The target is a Complex 1 LYR protein domain-containing protein from Yarrowia.

Target sequence: MFFARHASTLKSNKSLEHFVQAAAARQLWRDICKAAYTTPPTTRNELITYARTEFDRRKNESDILKIRYYISTGTKEFQTIAKNMGISL

Starting antibody Fv, numbered sequentially along each chain: VH: EVQLVESGGGLVQPGGSLRLSCAASGYTLSNSLINWVRQAPGKGLEWVGWIDTDDGKPTYAADFKRRFTFSLDTSKSTAYLQMNSLRAEDTAVYYCAKLLVILKSDADKNQVWGQGTLVTVSS VL: DIQMTQSPSSLSASVGDRVTITCSASQDVSIYLNWYQQKPGKAPKVLIYFGEDLGSGVPSRFSGSGSGTDFTLTISSLQPEDFATYYCQQLLSTPLTFGQGTKVEIK

Co-folded model of the target and the binder:
Amino acid sequence: MFFARHASTLKSNKSLEHFVQAAAARQLWRDICKAAYTTPPTTRNELITYARTEFDRRKNESDILKIRYYISTGTKEFQTIAKNMGISL
Amino acid sequence: EVQLVESGGGLVQPGGSLRLSCAASGYTLSNSLINWVRQAPGKGLEWVGWIDTDDGKPTYAADFKRRFTFSLDTSKSTAYLQMNSLRAEDTAVYYCAKLLVILKSDADKNQVWGQGTLVTVSS
Amino acid sequence: DIQMTQSPSSLSASVGDRVTITCSASQDVSIYLNWYQQKPGKAPKVLIYFGEDLGSGVPSRFSGSGSGTDFTLTISSLQPEDFATYYCQQLLSTPLTFGQGTKVEIK
């Protein structure tokens, strides 16, 4: 069985791995939002504001090694914050 | 099975009062927000507010804050909506709903809606 | 208050059609948006939560997308049981406002 390959006519300057990492960043953002929703509104707003600020600082990054690093470290930071706040992941 | 059942709707004159009930079965009212949502005939859904079942603290949409009061009787697993100074535009089906519960195993467990109760405000 | 605007307000479609409904928020609501289906005389039923997560038991022909201010509900192949009114609702902050609804009718 094969999966349809899509990408023979890319118009972007970005690689397939850039696409994969963008999907990972989106999923990390969603995971943070879902965890924040289980907290009181004040804490929720603080978590969302912090996360949005961190994502916005890095949204224009095109270096794949930096992007991978930011997602990896952001995931670990989120896990630490959630644990310190008693949020079950 | 968790269920919510509204009751207390009926015909009332403008300026009158009515109390709606939202009876829960299949669980004790706890760790949840009981929402009230209304729908005028042929119109869309309108959030009225919620009550926190843990501390009884209500939150109202601005248009209802002065005339509507939420309360709980936890011994009867029942939430109440007291409506005062009723107007013709308050004519609607009123639902109670548990909207904000997220369970890790099943998204359908996130929401429970009652069947609704009709309030008609007419001379 | 966050205002939710749906488009279109109504549409006519045939069985098998692809249907797209949009919802715009007056402020960024992150992922905190649900989609509901409501049939006459019934309570609403959640179809999509958090912008794109399919509700349990909801057919896979329903999908949601979007984040921030612009959200889309798609029915890939309309079925007879899908003729209903659809609502979006933001859940970021109170009041938890709904869109005005989109009525999907038989052509």

Every structure and binding outcome here is computed, and none has been measured.

## Step 1: light S30→A

With light S30→A, predicted binding is much stronger than for the starting design, and this variant becomes the reference. Serine and alanine at this CDR-L1 position both just graze target W29, C33 and R52, so the contacts do not explain the gain. A methyl group may simply suit the neighboring tryptophan and cysteine better than a hydroxyl does.

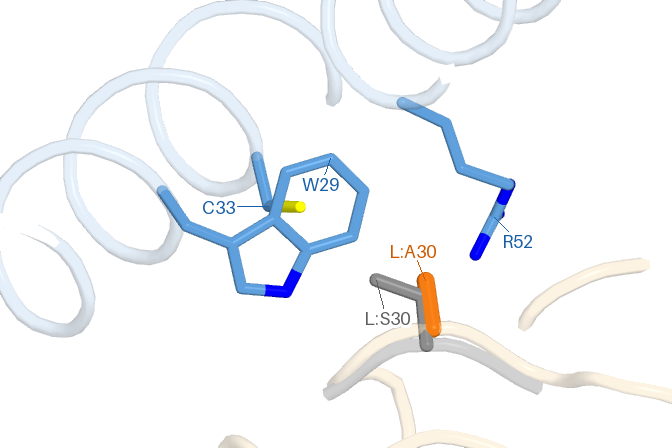
Light S30→A beside target W29, C33 and R52, with the old side chain gray, the new one orange and target residues blue. Throughout, dashed lines are the polar contacts of just the one model drawn; only those that persist from model to model count as bonds in the text.

## Step 2: heavy V101→I

Heavy V101→I scores about level with the reference and is not kept. Either residue at this CDR-H3 position only brushes target Y37, so the extra carbon appears to add little.

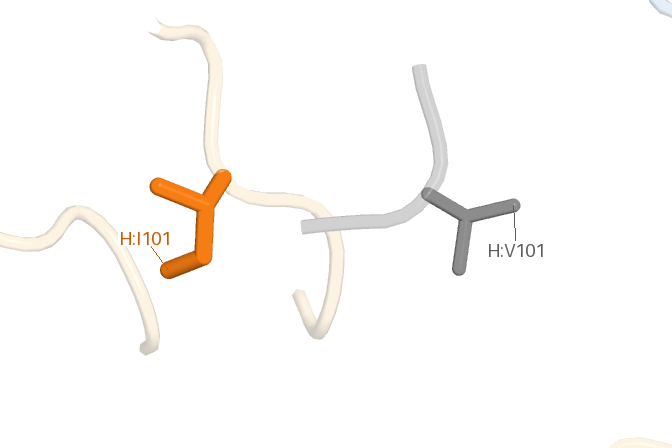
Heavy V101→I, with the old binder laid onto the new pose and no target residue near enough to draw.

## Step 3: light Y32→W

Light Y32→W is expected to reduce affinity sharply and is dropped. The CDR-L1 tyrosine hydrogen-bonds to the backbone of target C33 and rests against target C33, Y37 and I48. With tryptophan, the complex cannot be modelled reliably. The larger ring lacks the hydroxyl and probably cannot reproduce that fit.

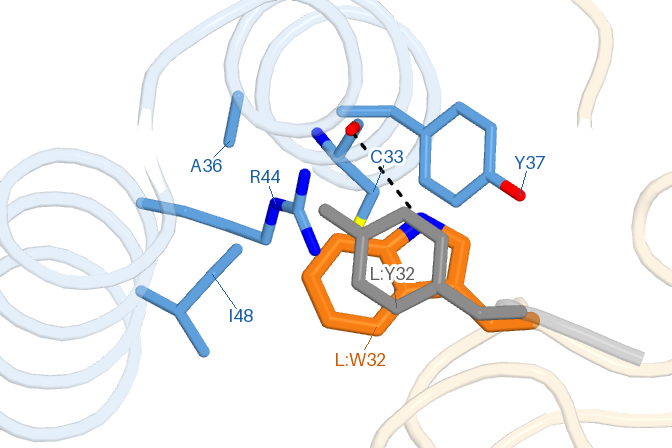
Light Y32→W among target C33, A36, Y37, R44 and I48.

## Step 4: light A30→F + E52→D + L91→R

Light A30→F + E52→D + L91→R scores far below the reference, which stands. Beforehand, light E52 in CDR-L2 forms salt bridges with target R26 and R30, and light L91 in CDR-L3 makes a backbone hydrogen bond to target Y37. The variant has no trustworthy placement. Bulk at light 30, a shorter acid at light 52 or a new charge at light 91 could each be responsible.

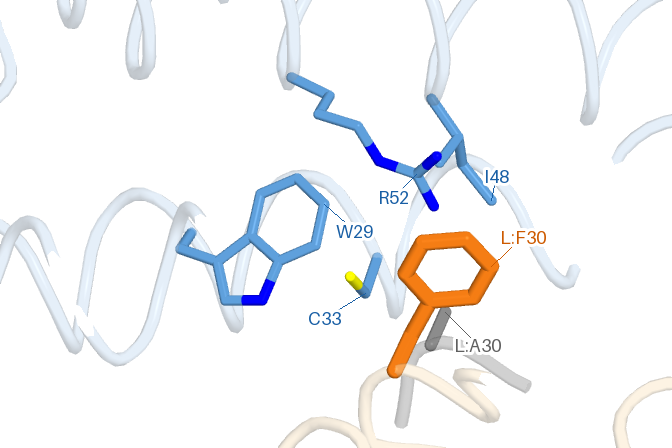
Light A30→F with target W29, C33, I48 and R52.

## Step 5: heavy V101→E

Predicted binding is essentially unchanged by heavy V101→E, so valine stays. Glutamate also only skims target Y37, while heavy L103 stops packing against target T38. Tolerance of both isoleucine and an acid suggests that heavy 101 is peripheral.

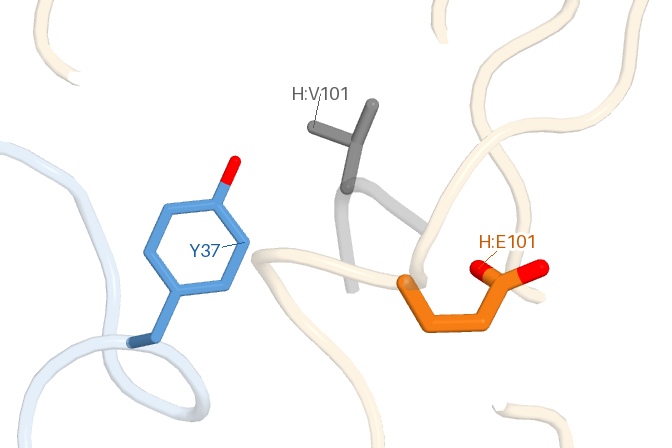
Heavy V101→E near target Y37.

## Step 6: light A30→N

Light A30→N weakens predicted binding, and alanine is retained. Asparagine keeps the faint contacts with target W29, C33 and R52 and just reaches target I48, but the salt bridge between light D28 and target R52 disappears. A larger, polar group may unsettle this part of CDR-L1.

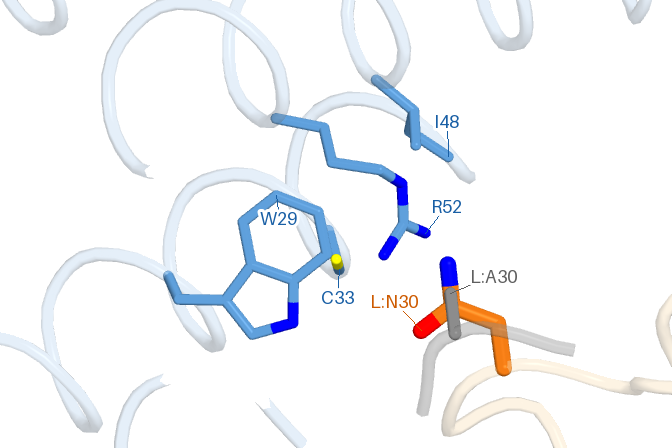
Light A30→N beside target W29, C33, I48 and R52.

## Step 7: light L91→I

Light L91→I is expected to enhance affinity and joins light A30 in the reference. The backbone hydrogen bond to target Y37 persists, and isoleucine also packs against that tyrosine, a contact leucine makes in the starting design but not after step 1. Branching closer to the backbone may present the nonpolar surface better.

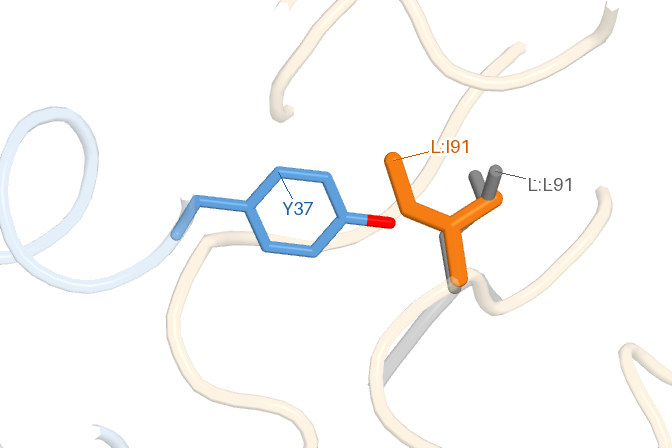
Light L91→I next to target Y37.

## Step 8: light D28→S + I91→M + L92→V

For light D28→S + I91→M + L92→V, predicted binding is much weaker, and nothing carries forward. The substitutions remove the acid paired with target R52, replace the isoleucine against target Y37 with a more flexible chain, and shorten a leucine lying near target R44 and N45. No dependable pose emerges, and their effects cannot be separated.

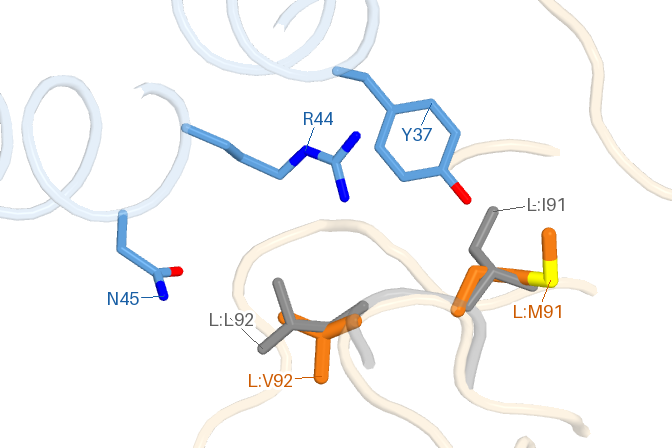
Light I91→M + L92→V with target Y37, R44 and N45, the variant laid onto the earlier design's pose.

## Step 9: light E52→W

Light E52→W scores below the reference and is set aside. Tryptophan lies against target R26 and R30 but gives up glutamate's salt bridges to them. Target W29 gains packing from light A30 and a hydrogen bond from light S67, apparently too little to compensate. These arginines seem to favor an opposite charge over an aromatic surface.

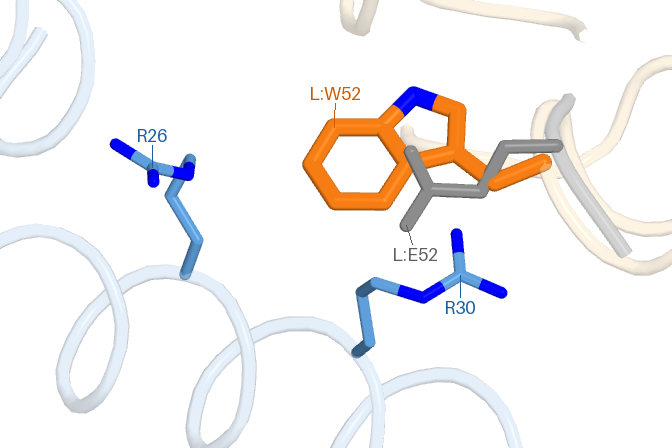
Light E52→W with target R26 and R30.

## Step 10: heavy I102→F + light I91→N + light L92→D

Heavy I102→F + light I91→N + light L92→D is expected to reduce affinity greatly, so the reference holds. Heavy 102 in CDR-H3 trades packing against target T38 for a hydrogen bond between their backbones. Light N91 keeps both kinds of contact with target Y37, and light D92 gains a backbone hydrogen bond to target R44. These contacts do not account for the loss, though stripping water from the new polar side chains could be costly.

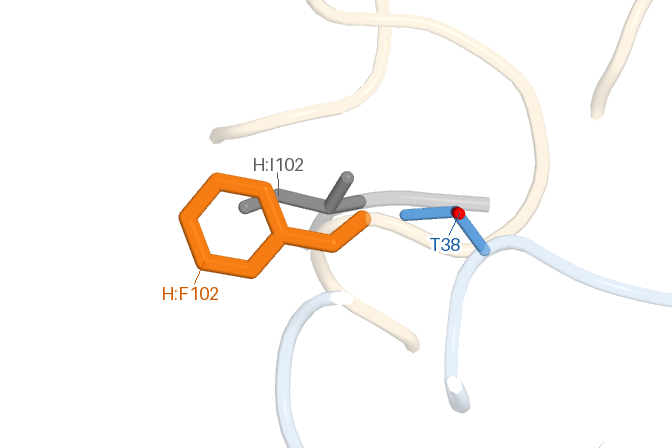
Heavy I102→F beside target T38.

## Step 11: light A30→G

With light A30→G, predicted binding is far weaker, and alanine remains. Alanine's contacts with target W29, C33 and R52 are slight, yet the glycine variant cannot be placed with confidence. The methyl may fill a small space or restrain the loop. Together with serine and asparagine, glycine points to a preference for a small, nonpolar side chain.

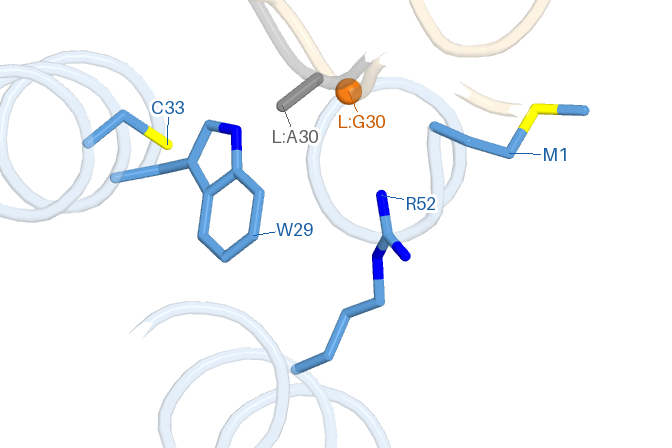
Light A30→G with target M1, W29, C33 and R52.

## Step 12: light F50→E

Light F50→E scores far below the reference and is discarded. The CDR-L2 phenylalanine sits against target K34 and Y37 and makes a backbone hydrogen bond to target R30, whereas glutamate yields no convincing complex. An acid might seem suited to these basic neighbors, but the ring's broad nonpolar face probably matters more.

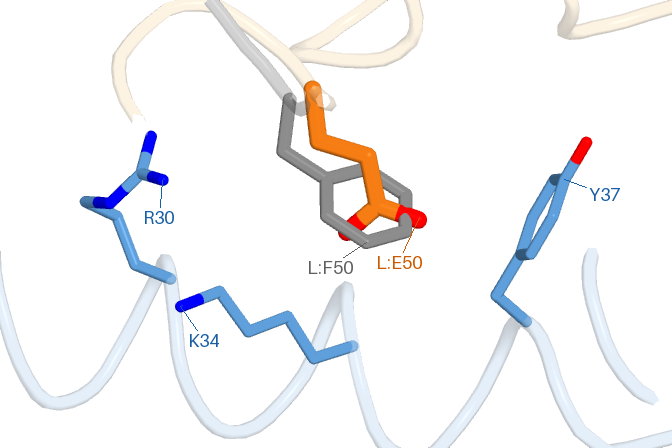
Light F50→E with target R30, K34 and Y37, the variant laid onto the earlier design's pose.

## Step 13: light Y32→S + F50→Y + L92→M

Light Y32→S + F50→Y + L92→M greatly weakens predicted binding and is not adopted. The pose is too uncertain to read new contacts from. Losing the light Y32 ring from target C33, Y37 and I48 is a plausible cause, given that position's sensitivity in step 3, but the added hydroxyl at light 50 or the methionine at light 92 may contribute.

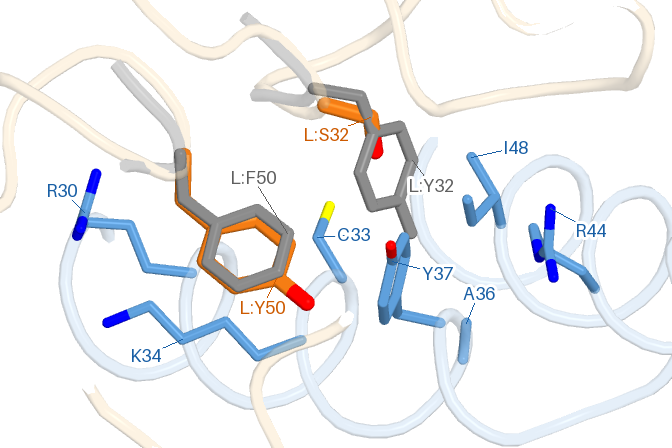
Light Y32→S + F50→Y among target R30, C33, K34, A36, Y37, R44 and I48.

## Step 14: heavy D52→N + heavy I102→P + light D28→F

Heavy D52→N + heavy I102→P + light D28→F scores above the reference, and all three substitutions carry forward. Light 28 exchanges its salt bridge with target R52 for packing against target W29 and R52, both of which offer flat surfaces to a ring. Light A30 now packs against target W29 too, and light S67 in the framework hydrogen-bonds to it.

Heavy 52 in CDR-H2 has no consistent target contact before or after, and heavy P102 loses isoleucine's contact with target T38. The cluster around target W29 is an appealing explanation, but the heavy substitutions could act through charge or loop shape, so none earns the credit alone.

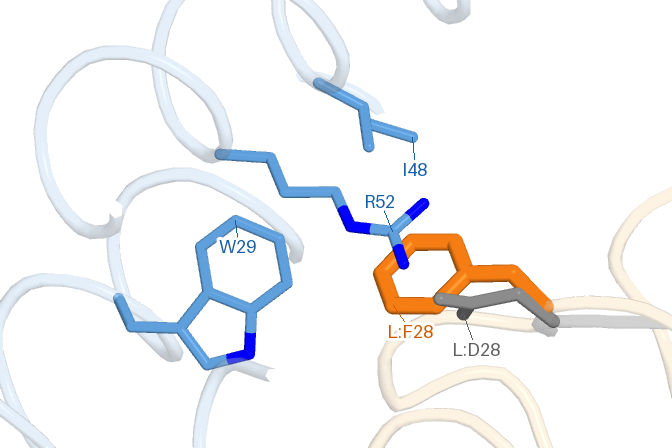
Light D28→F with target W29, I48 and R52.

## Step 15: light L92→Y

Light L92→Y leaves expected affinity about the same, and leucine stays. Both residues only graze target R44, N45 and I48, suggesting that the ring finds no useful new surface.

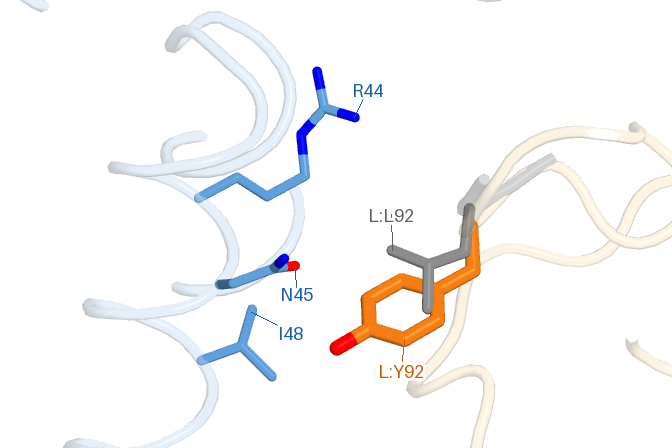
Light L92→Y near target R44, N45 and I48.

## Step 16: heavy L100→F + heavy L103→T + light F28→D

Heavy L100→F + heavy L103→T + light F28→D scores on a par with the reference and does not replace it. In CDR-H3, heavy 100 loses its packing against target Y37, while heavy 103 goes from glancing contacts to packing against target Y37 and T38. Light D28 restores the salt bridge with target R52, but target W29 loses the packing of light 28 and A30 and the hydrogen bond from light S67. Gains and losses may cancel, or the choice at light 28 may matter little.

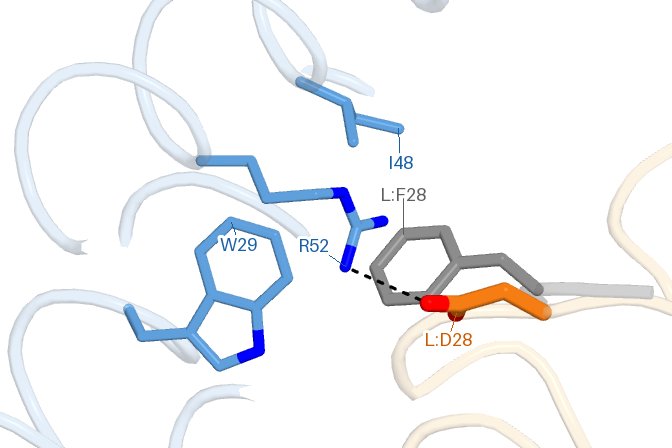
Light F28→D with target W29, I48 and R52.

## The resulting design

The best design is the reference from step 14, carrying heavy D52→N + I102→P and light D28→F + S30→A + L91→I. Its predicted binding is much stronger than that of the starting design, and its interface is modelled with moderate confidence.

Final sequence: VH: EVQLVESGGGLVQPGGSLRLSCAASGYTLSNSLINWVRQAPGKGLEWVGWINTDDGKPTYAADFKRRFTFSLDTSKSTAYLQMNSLRAEDTAVYYCAKLLVPLKSDADKNQVWGQGTLVTVSS VL: DIQMTQSPSSLSASVGDRVTITCSASQFVAIYLNWYQQKPGKAPKVLIYFGEDLGSGVPSRFSGSGSGTDFTLTISSLQPEDFATYYCQQILSTPLTFGQGTKVEIK

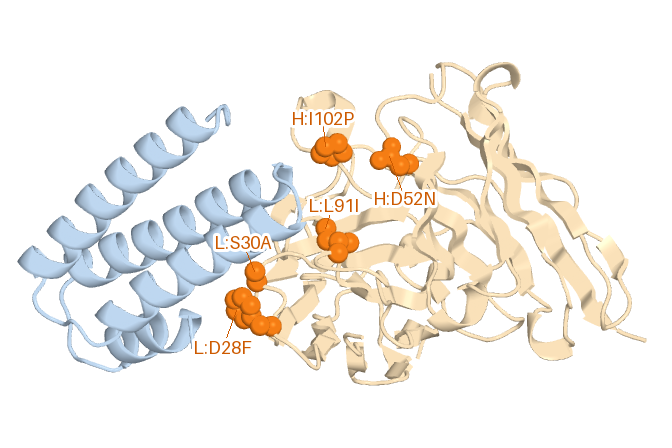
The whole final complex, with the target pale blue, the binder pale orange and side chains that differ from the start as orange spheres.

## What the predictions favor

The light chain carries most of the interface on this helical site. Around target Y37, the predictions favor aromatic and nonpolar side chains: light Y32, which also hydrogen-bonds to the target backbone, light F50 and light I91, supported by heavy L100. Near target W29, they favor a small alanine at light 30, alongside light I31. Light 28 can meet target R52 with either phenylalanine or aspartate, the best design using phenylalanine. The basic target residues R30 and K34 are matched by acids, with light E52 pairing with the arginine and light D53 with both.

The predictions argue against tryptophan at light 32 or 52, glutamate at light 50, and glycine, serine or asparagine at light 30. Arginine, methionine and asparagine at light 91 are suspect, though each appears only in combination. Heavy 101 and light 92 tolerate the single substitutions tried, with no predicted gain.